Researcher: The starting design is an antibody Fv against the RNase III domain of ribonuclease 3 from Carboxydothermus hydrogenoformans.

The target reads: LISLEKILGFNFNNPSILLSAITHPSYAFEHPEEGIEHNERLEFLGDAVLELFISDYLFRTFPQKSEGDLTKLRSRLVCAESLYELAFKINLDKFLRLGKGEFKAGGNQRMSNLANAVEAVIGAVYFDCG

The Fv, numbered sequentially along each chain, reads: VH: QVQLQESGPGLVKPSETLSLTCTVSGFSLDDYYLHWVRQAPGKGLEWLGVIFGGIPLSYNTPFTSRLTISVDTSKNQFSLKLSSVTAADTAVYYCARSSGLVFDHWGQGTLVTVSS VL: EIVLTQSPDFQSVTPKEKVTITCRASQSVSGRLHWYQQKPDQSPKLLIKHADELESGIPSRFSGSGSGTDFTLTINSLEAEDAATYYCQQYRGFISTFGQGTKLEIK

How does it sit?

Modeller: Every structure and binding outcome here comes from computation, not experiment. The Fv lies across a mostly helical surface. VH Asp30 and Asp31 form salt bridges with target Lys65 and Lys72 respectively, while VH Phe52 and Ile55 cover a largely hydrophobic patch around target Leu77. VL Arg32, Gly93 and Phe94 gather around target Glu85, and VL Arg92 rests against target Phe88.

Researcher: With that as the reference, what does VH Ser58Asp + VL Gly93Arg do?

Modeller: The predicted effect is strongly negative. VH Ser58 grazes target Lys89 in the reference, and VL Gly93 has a backbone hydrogen bond with target Glu85. The variant cannot be placed reliably. Arginine may crowd a spot suited to glycine, but either edit could be responsible.

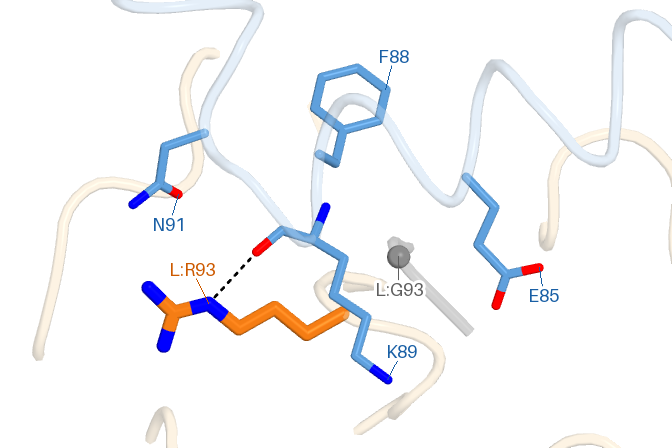
VL Gly93Arg near target Glu85, Phe88 and Lys89, with the old residue gray, the new one orange and target residues blue. These views use one predicted model apiece and draw its polar contacts as dashes; a bond that most other predictions lack is treated as absent in the text.

Researcher: What about VH Gly54Met + VL Phe94Ser?

Modeller: It comes out far behind in the prediction. VH Gly54 only brushes target Phe62, whereas VL Phe94 lies against target Ser82, Glu85 and Leu86. No dependable pose emerges. Serine cannot cover the surface that the ring does, a plausible cost, though methionine's bulk may also matter.

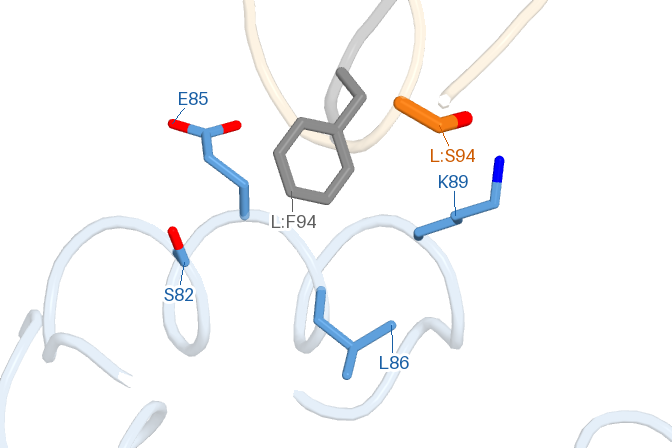
VL Phe94Ser, overlaid on the reference pose, with target Ser82, Glu85 and Leu86.

Researcher: How does VL Ser30Gly + VL Phe94Tyr fare?

Modeller: The pair is predicted to impair binding. Glycine gives up a faint contact with target Gln109. Tyrosine keeps the ring's packing, and adds a hydrogen bond to the backbone of target Ser82, so the contacts do not explain the setback.

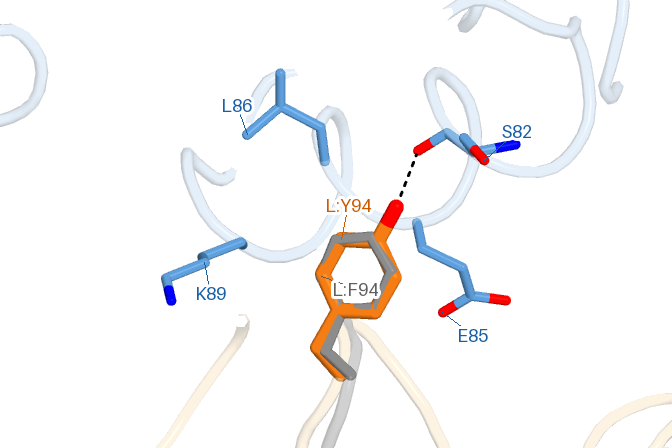
VL Phe94Tyr beside target Ser82, Glu85 and Leu86.

Researcher: And VH Asp31Thr + VL Phe94Tyr?

Modeller: That is predicted to be very damaging. VH Asp31 pairs with target Lys72 and has a backbone hydrogen bond with target Arg76. The variant's placement is uncertain, but neutral threonine cannot keep a salt bridge. The previous round shares the tyrosine and suffers less, which suggests the aspartate matters.

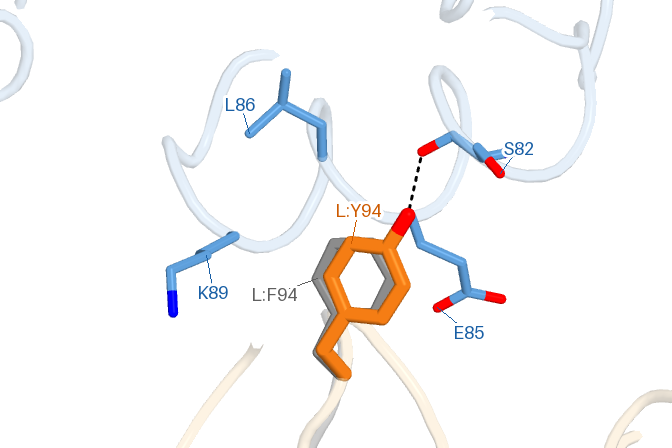
VL Phe94Tyr among target Ser82, Glu85, Leu86 and Lys89.

Researcher: What happens with VH Phe52Trp + VL Arg32Ser?

Modeller: The prediction puts it far behind. VH Phe52 sits against target Leu73, Arg76 and Leu77, while VL Arg32 leans on target Tyr84 and forms a salt bridge with Glu85. With no trustworthy new pose, I can only infer that the larger ring, the missing charge or both upset the fit.

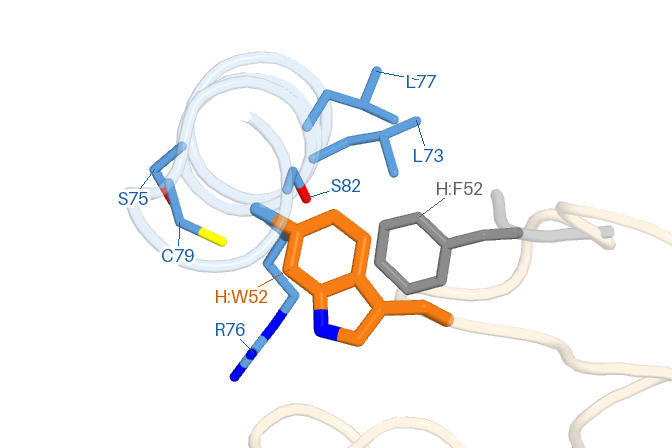
VH Phe52Trp with target Leu73, Arg76 and Leu77.

Researcher: What does VH Leu101Val + VL Arg92Asn give, in CDR-H3 and CDR-L3?

Modeller: A large negative effect is predicted. In the reference, VH Leu101 skims target Glu85 and VL Arg92 lies against target Phe88. Both replacements are shorter and may fail to reach, although the modelled complex is too uncertain to show that.

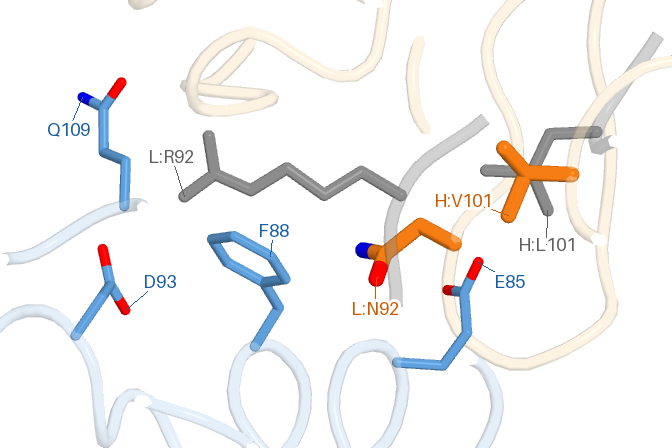
VH Leu101Val + VL Arg92Asn near target Glu85, Phe88 and Gln109.

Researcher: How about VH Ser99Glu + VL Ser30Gly?

Modeller: This comes out ahead in the prediction and becomes the reference. Neither serine nor glutamate at VH 99 holds a consistent target contact, and the VL edit drops the slight touch on target Gln109. The contacts leave the gain unexplained, and neither edit can take sole credit.

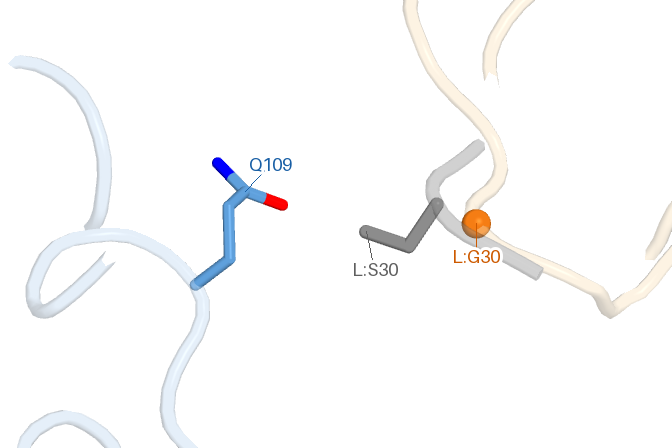
VL Ser30Gly and target Gln109.

Researcher: What follows from VH Phe52Leu + VH Pro56Ile, both in CDR-H2?

Modeller: They are predicted to improve binding, and both join the reference. Phenylalanine contacts target Arg76 and Leu77 going into this round, and leucine keeps only Arg76. VH 56 has no lasting contact either way. Elsewhere, VH Leu101 gains packing against target Glu85, VL Arg32 regains it against target Tyr84, and VL Phe94 adds a backbone hydrogen bond with target Glu85. A smaller side chain and a loop freed of proline may together let the Fv settle differently.

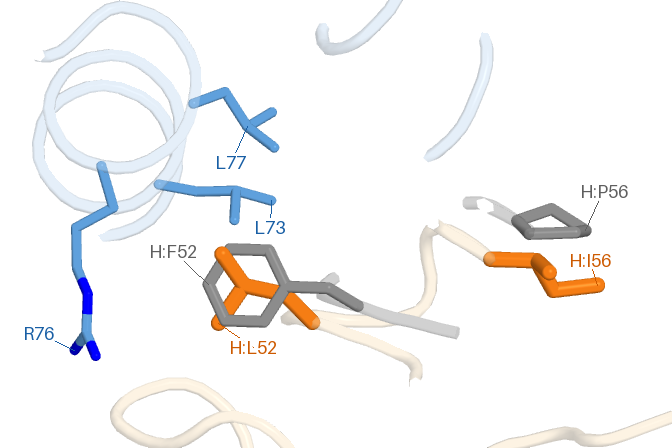
VH Phe52Leu + VH Pro56Ile with target Leu73, Arg76 and Leu77.

Researcher: And VH Gly100Phe alone, in CDR-H3?

Modeller: It is predicted to be advantageous and is carried forward. Glycine has no stable contact, whereas the ring packs against target Glu81 and Glu85, presumably along their nonpolar stems. VH Leu52 picks up target Leu73 and VH Glu99 gains a backbone hydrogen bond with target Arg76, though VL Phe94 leaves target Leu86. The credit belongs to this single edit, probably for filling unused space.

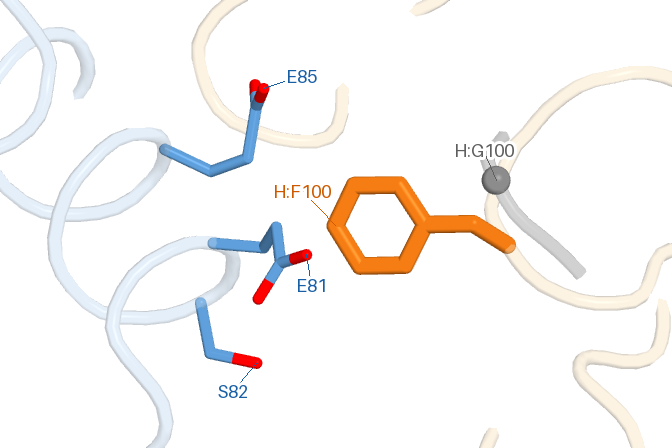
VH Gly100Phe beside target Glu81, Ser82 and Glu85.

Researcher: What does VL Phe94Tyr do by itself on this reference?

Modeller: It is predicted to be tolerated, with no clear change, so phenylalanine stays. Tyrosine keeps the contacts with target Ser82 and Glu85 and again hydrogen bonds to the Ser82 backbone. Meanwhile VL Arg92 loses a hydrogen bond it now has with target Gln109, so gain and loss may cancel.

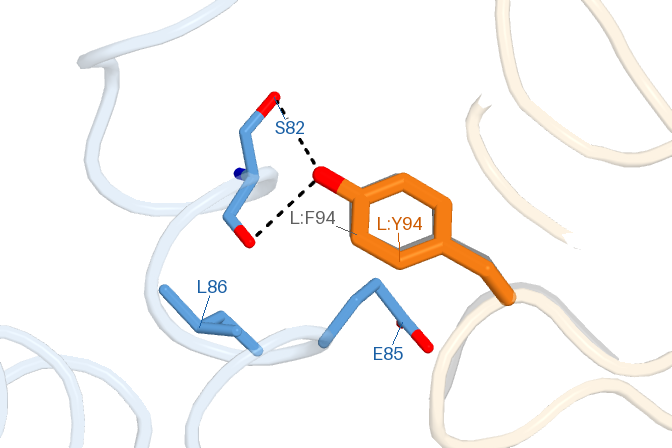
VL Phe94Tyr with target Ser82, Glu85 and Leu86.

Researcher: How does VH Ile55Trp + VH Leu57Val compare?

Modeller: It is predicted to be very harmful. VH Ile55 nestles against target Tyr57 and Phe62, while tryptophan meets target Ile54, Tyr57 and Leu77. Valine loses leucine's glancing contacts with target Leu77 and Lys89. Packing also appears elsewhere, on target Lys72, Leu77 and Leu86, so the contacts hardly explain so large a drop. Touching more surface need not mean fitting better.

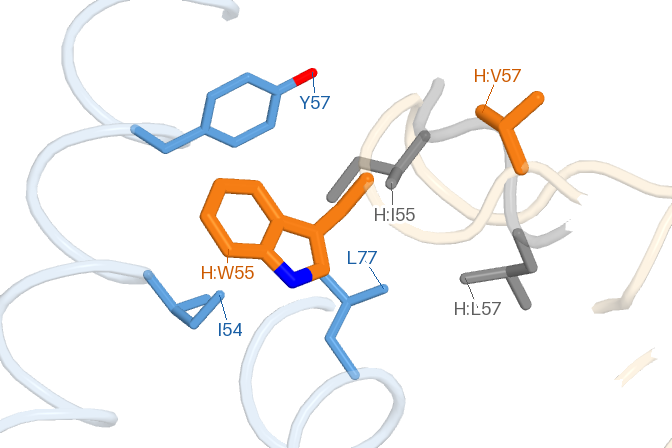
VH Ile55Trp + VH Leu57Val, with the old binder overlaid on the new pose, near target Ile54, Tyr57 and Leu77.

Researcher: What about VL Arg32Glu + VL Arg92Ser?

Modeller: This round is predicted to impair binding severely. VL 32 loses its salt bridge with target Glu85 and scarcely reaches Tyr84, and its new negative charge probably repels its former partner. Serine at VL 92 gives up the packing on target Phe88 and the hydrogen bond to Gln109. VH contacts with target Leu73, Arg76 and Lys89 also disappear, although VL Phe94 recovers target Leu86.

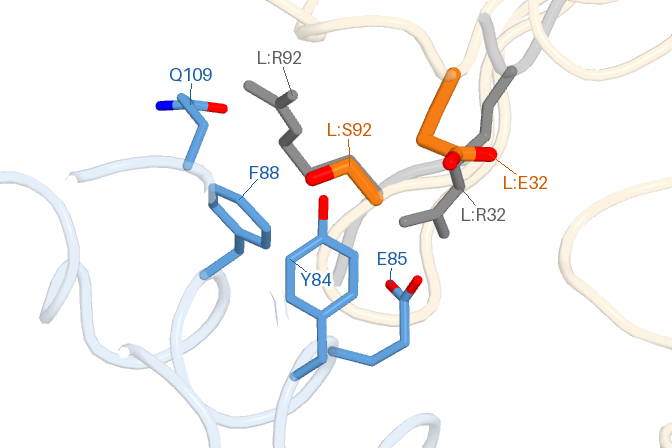
VL Arg32Glu + VL Arg92Ser with target Tyr84, Glu85, Phe88 and Gln109.

Researcher: And VL Tyr91Trp + VL Phe94Ile, within CDR-L3?

Modeller: The predicted effect is sharply negative. VL Tyr91 presses against target Glu85, which tryptophan only grazes. Isoleucine still packs there, but lacks phenylalanine's backbone hydrogen bond and its contact with target Ser82. Hydrogen bonds to target Lys89 and Gln109 go too, and a new salt bridge from VL Arg92 to target Asp93 does not compensate. Shape seems to matter here beyond hydrophobicity.

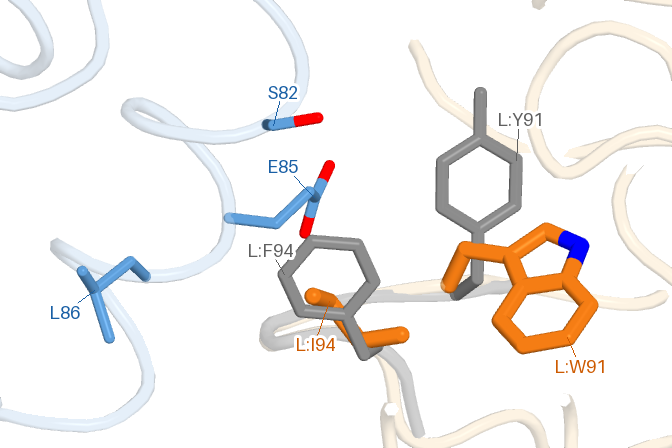
VL Tyr91Trp + VL Phe94Ile beside target Ser82, Glu85 and Leu86.

Researcher: Where does VH Leu52Glu + VH Phe100Tyr land?

Modeller: Far behind the reference in the prediction. VH Leu52 contacts target Leu73 and Arg76, VH Phe100 contacts target Glu81 and Glu85, and the variant finds no convincing pose. Burying a charge beside target Leu73 could be costly even with an arginine nearby, but the added hydroxyl cannot be ruled out.

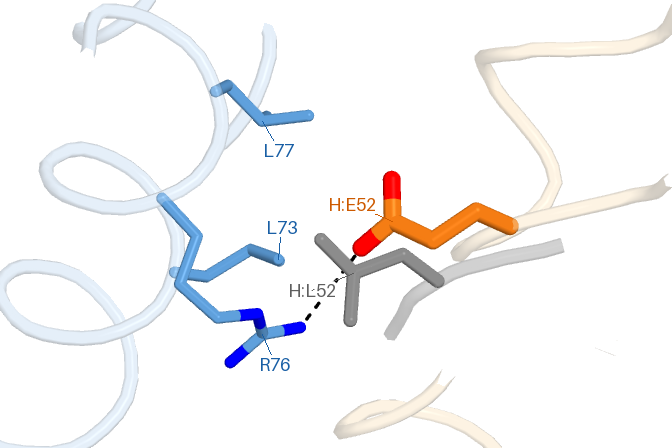
VH Leu52Glu near target Leu73, Arg76 and Leu77.

Researcher: What is the effect of VH Ser58Ala?

Modeller: It is predicted to be harmless but no gain, so the reference stands. Removing the hydroxyl reduces a hydrogen bond with target Lys89 to a light touch. That bond apparently contributes little, perhaps because water serves the lysine equally well.

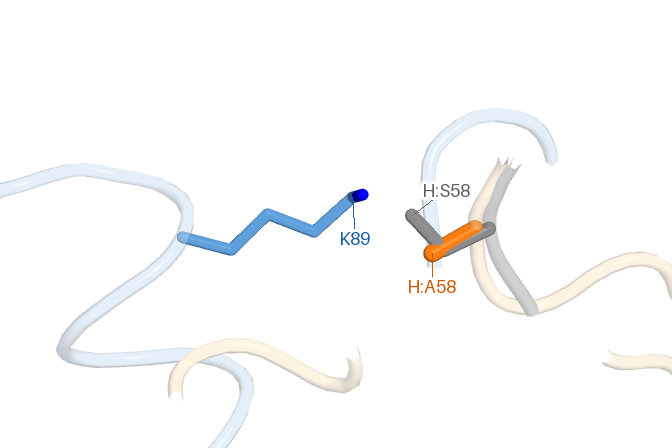
VH Ser58Ala and target Lys89.

Researcher: How about VL Glu55Leu + VL Tyr91Val?

Modeller: That comes out behind in the prediction. VL 55, in CDR-L2, has no persistent target contact before or after. Valine hardly reaches target Glu85, where tyrosine packs. VH Phe100 also loses that glutamate, and VH Leu52 loses target Leu73. The tyrosine may support neighbouring contacts, though its role is not isolated.

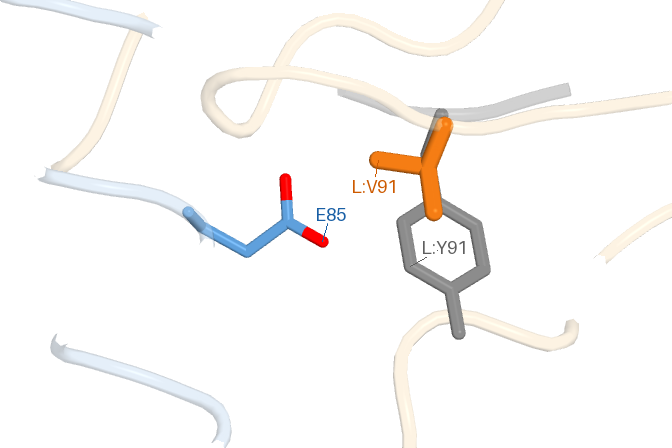
VL Tyr91Val beside target Glu85.

Researcher: And VH Glu99Asp?

Modeller: The predicted effect is about neutral, and glutamate stays. Aspartate lacks the backbone hydrogen bond with target Arg76, while VH Phe100 gains contact with target Ser82. Either acid seems to serve, so that bond looks dispensable.

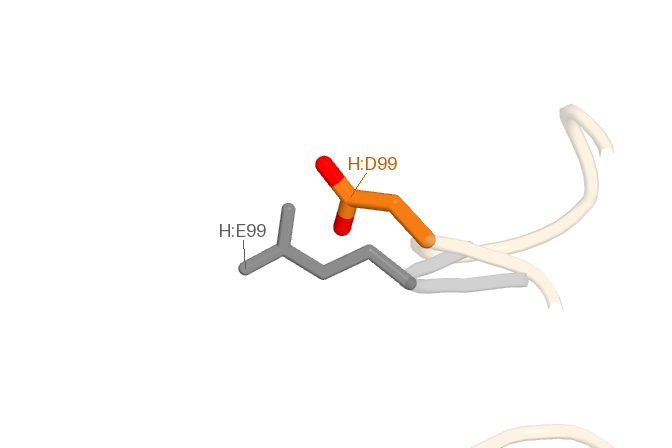
VH Glu99Asp, with no target residue close enough to show.

Researcher: Which design is best overall?

Modeller: The one carrying VH Phe52Leu + VH Pro56Ile + VH Ser99Glu + VH Gly100Phe + VL Ser30Gly. It comes out far ahead of the start in the prediction, with a confidently modelled interface.

Its sequence is: VH: QVQLQESGPGLVKPSETLSLTCTVSGFSLDDYYLHWVRQAPGKGLEWLGVILGGIILSYNTPFTSRLTISVDTSKNQFSLKLSSVTAADTAVYYCARSEFLVFDHWGQGTLVTVSS VL: EIVLTQSPDFQSVTPKEKVTITCRASQSVGGRLHWYQQKPDQSPKLLIKHADELESGIPSRFSGSGSGTDFTLTINSLEAEDAATYYCQQYRGFISTFGQGTKLEIK

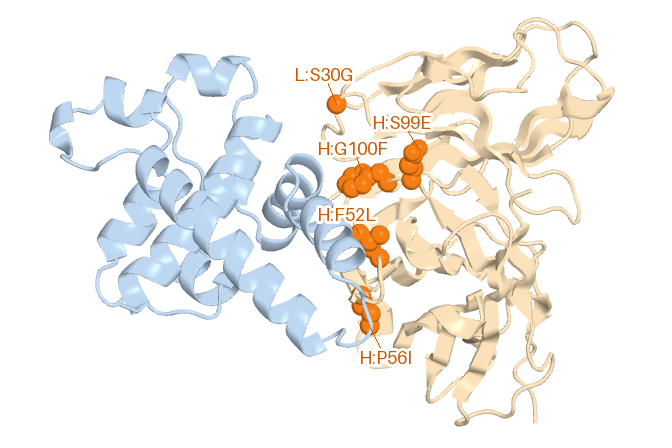
The whole final complex, with the target pale blue, the binder pale orange and side chains that differ from the start as orange spheres.

Researcher: So what does this target want from a binder?

Modeller: The predictions favor surrounding target Glu85, with arginine at VL 32 for its charge, glycine at VL 93 for a backbone hydrogen bond, and packing from VH Phe100, VH Leu101, VL Tyr91 and phenylalanine or tyrosine at VL 94. VL Arg92 extends that patch to target Phe88 and Gln109. Across the interface, they favor aspartates at VH 30 and 31 facing target lysines, and medium-sized hydrophobic side chains at VH 52 and 55. VH 58 accepts serine or alanine, and VH 99 either acid.

They argue against removing the VL arginines or VH Asp31, replacing the VL rings with nonaromatic residues, placing tryptophan at VH 52, VH 55 or VL 91, and putting charge at VH 52 or VL 93. Those warnings all rest on paired edits, so each is tentative. The clearest single predicted gain comes from an aromatic ring at VH 100, lying against target Glu81 and Glu85.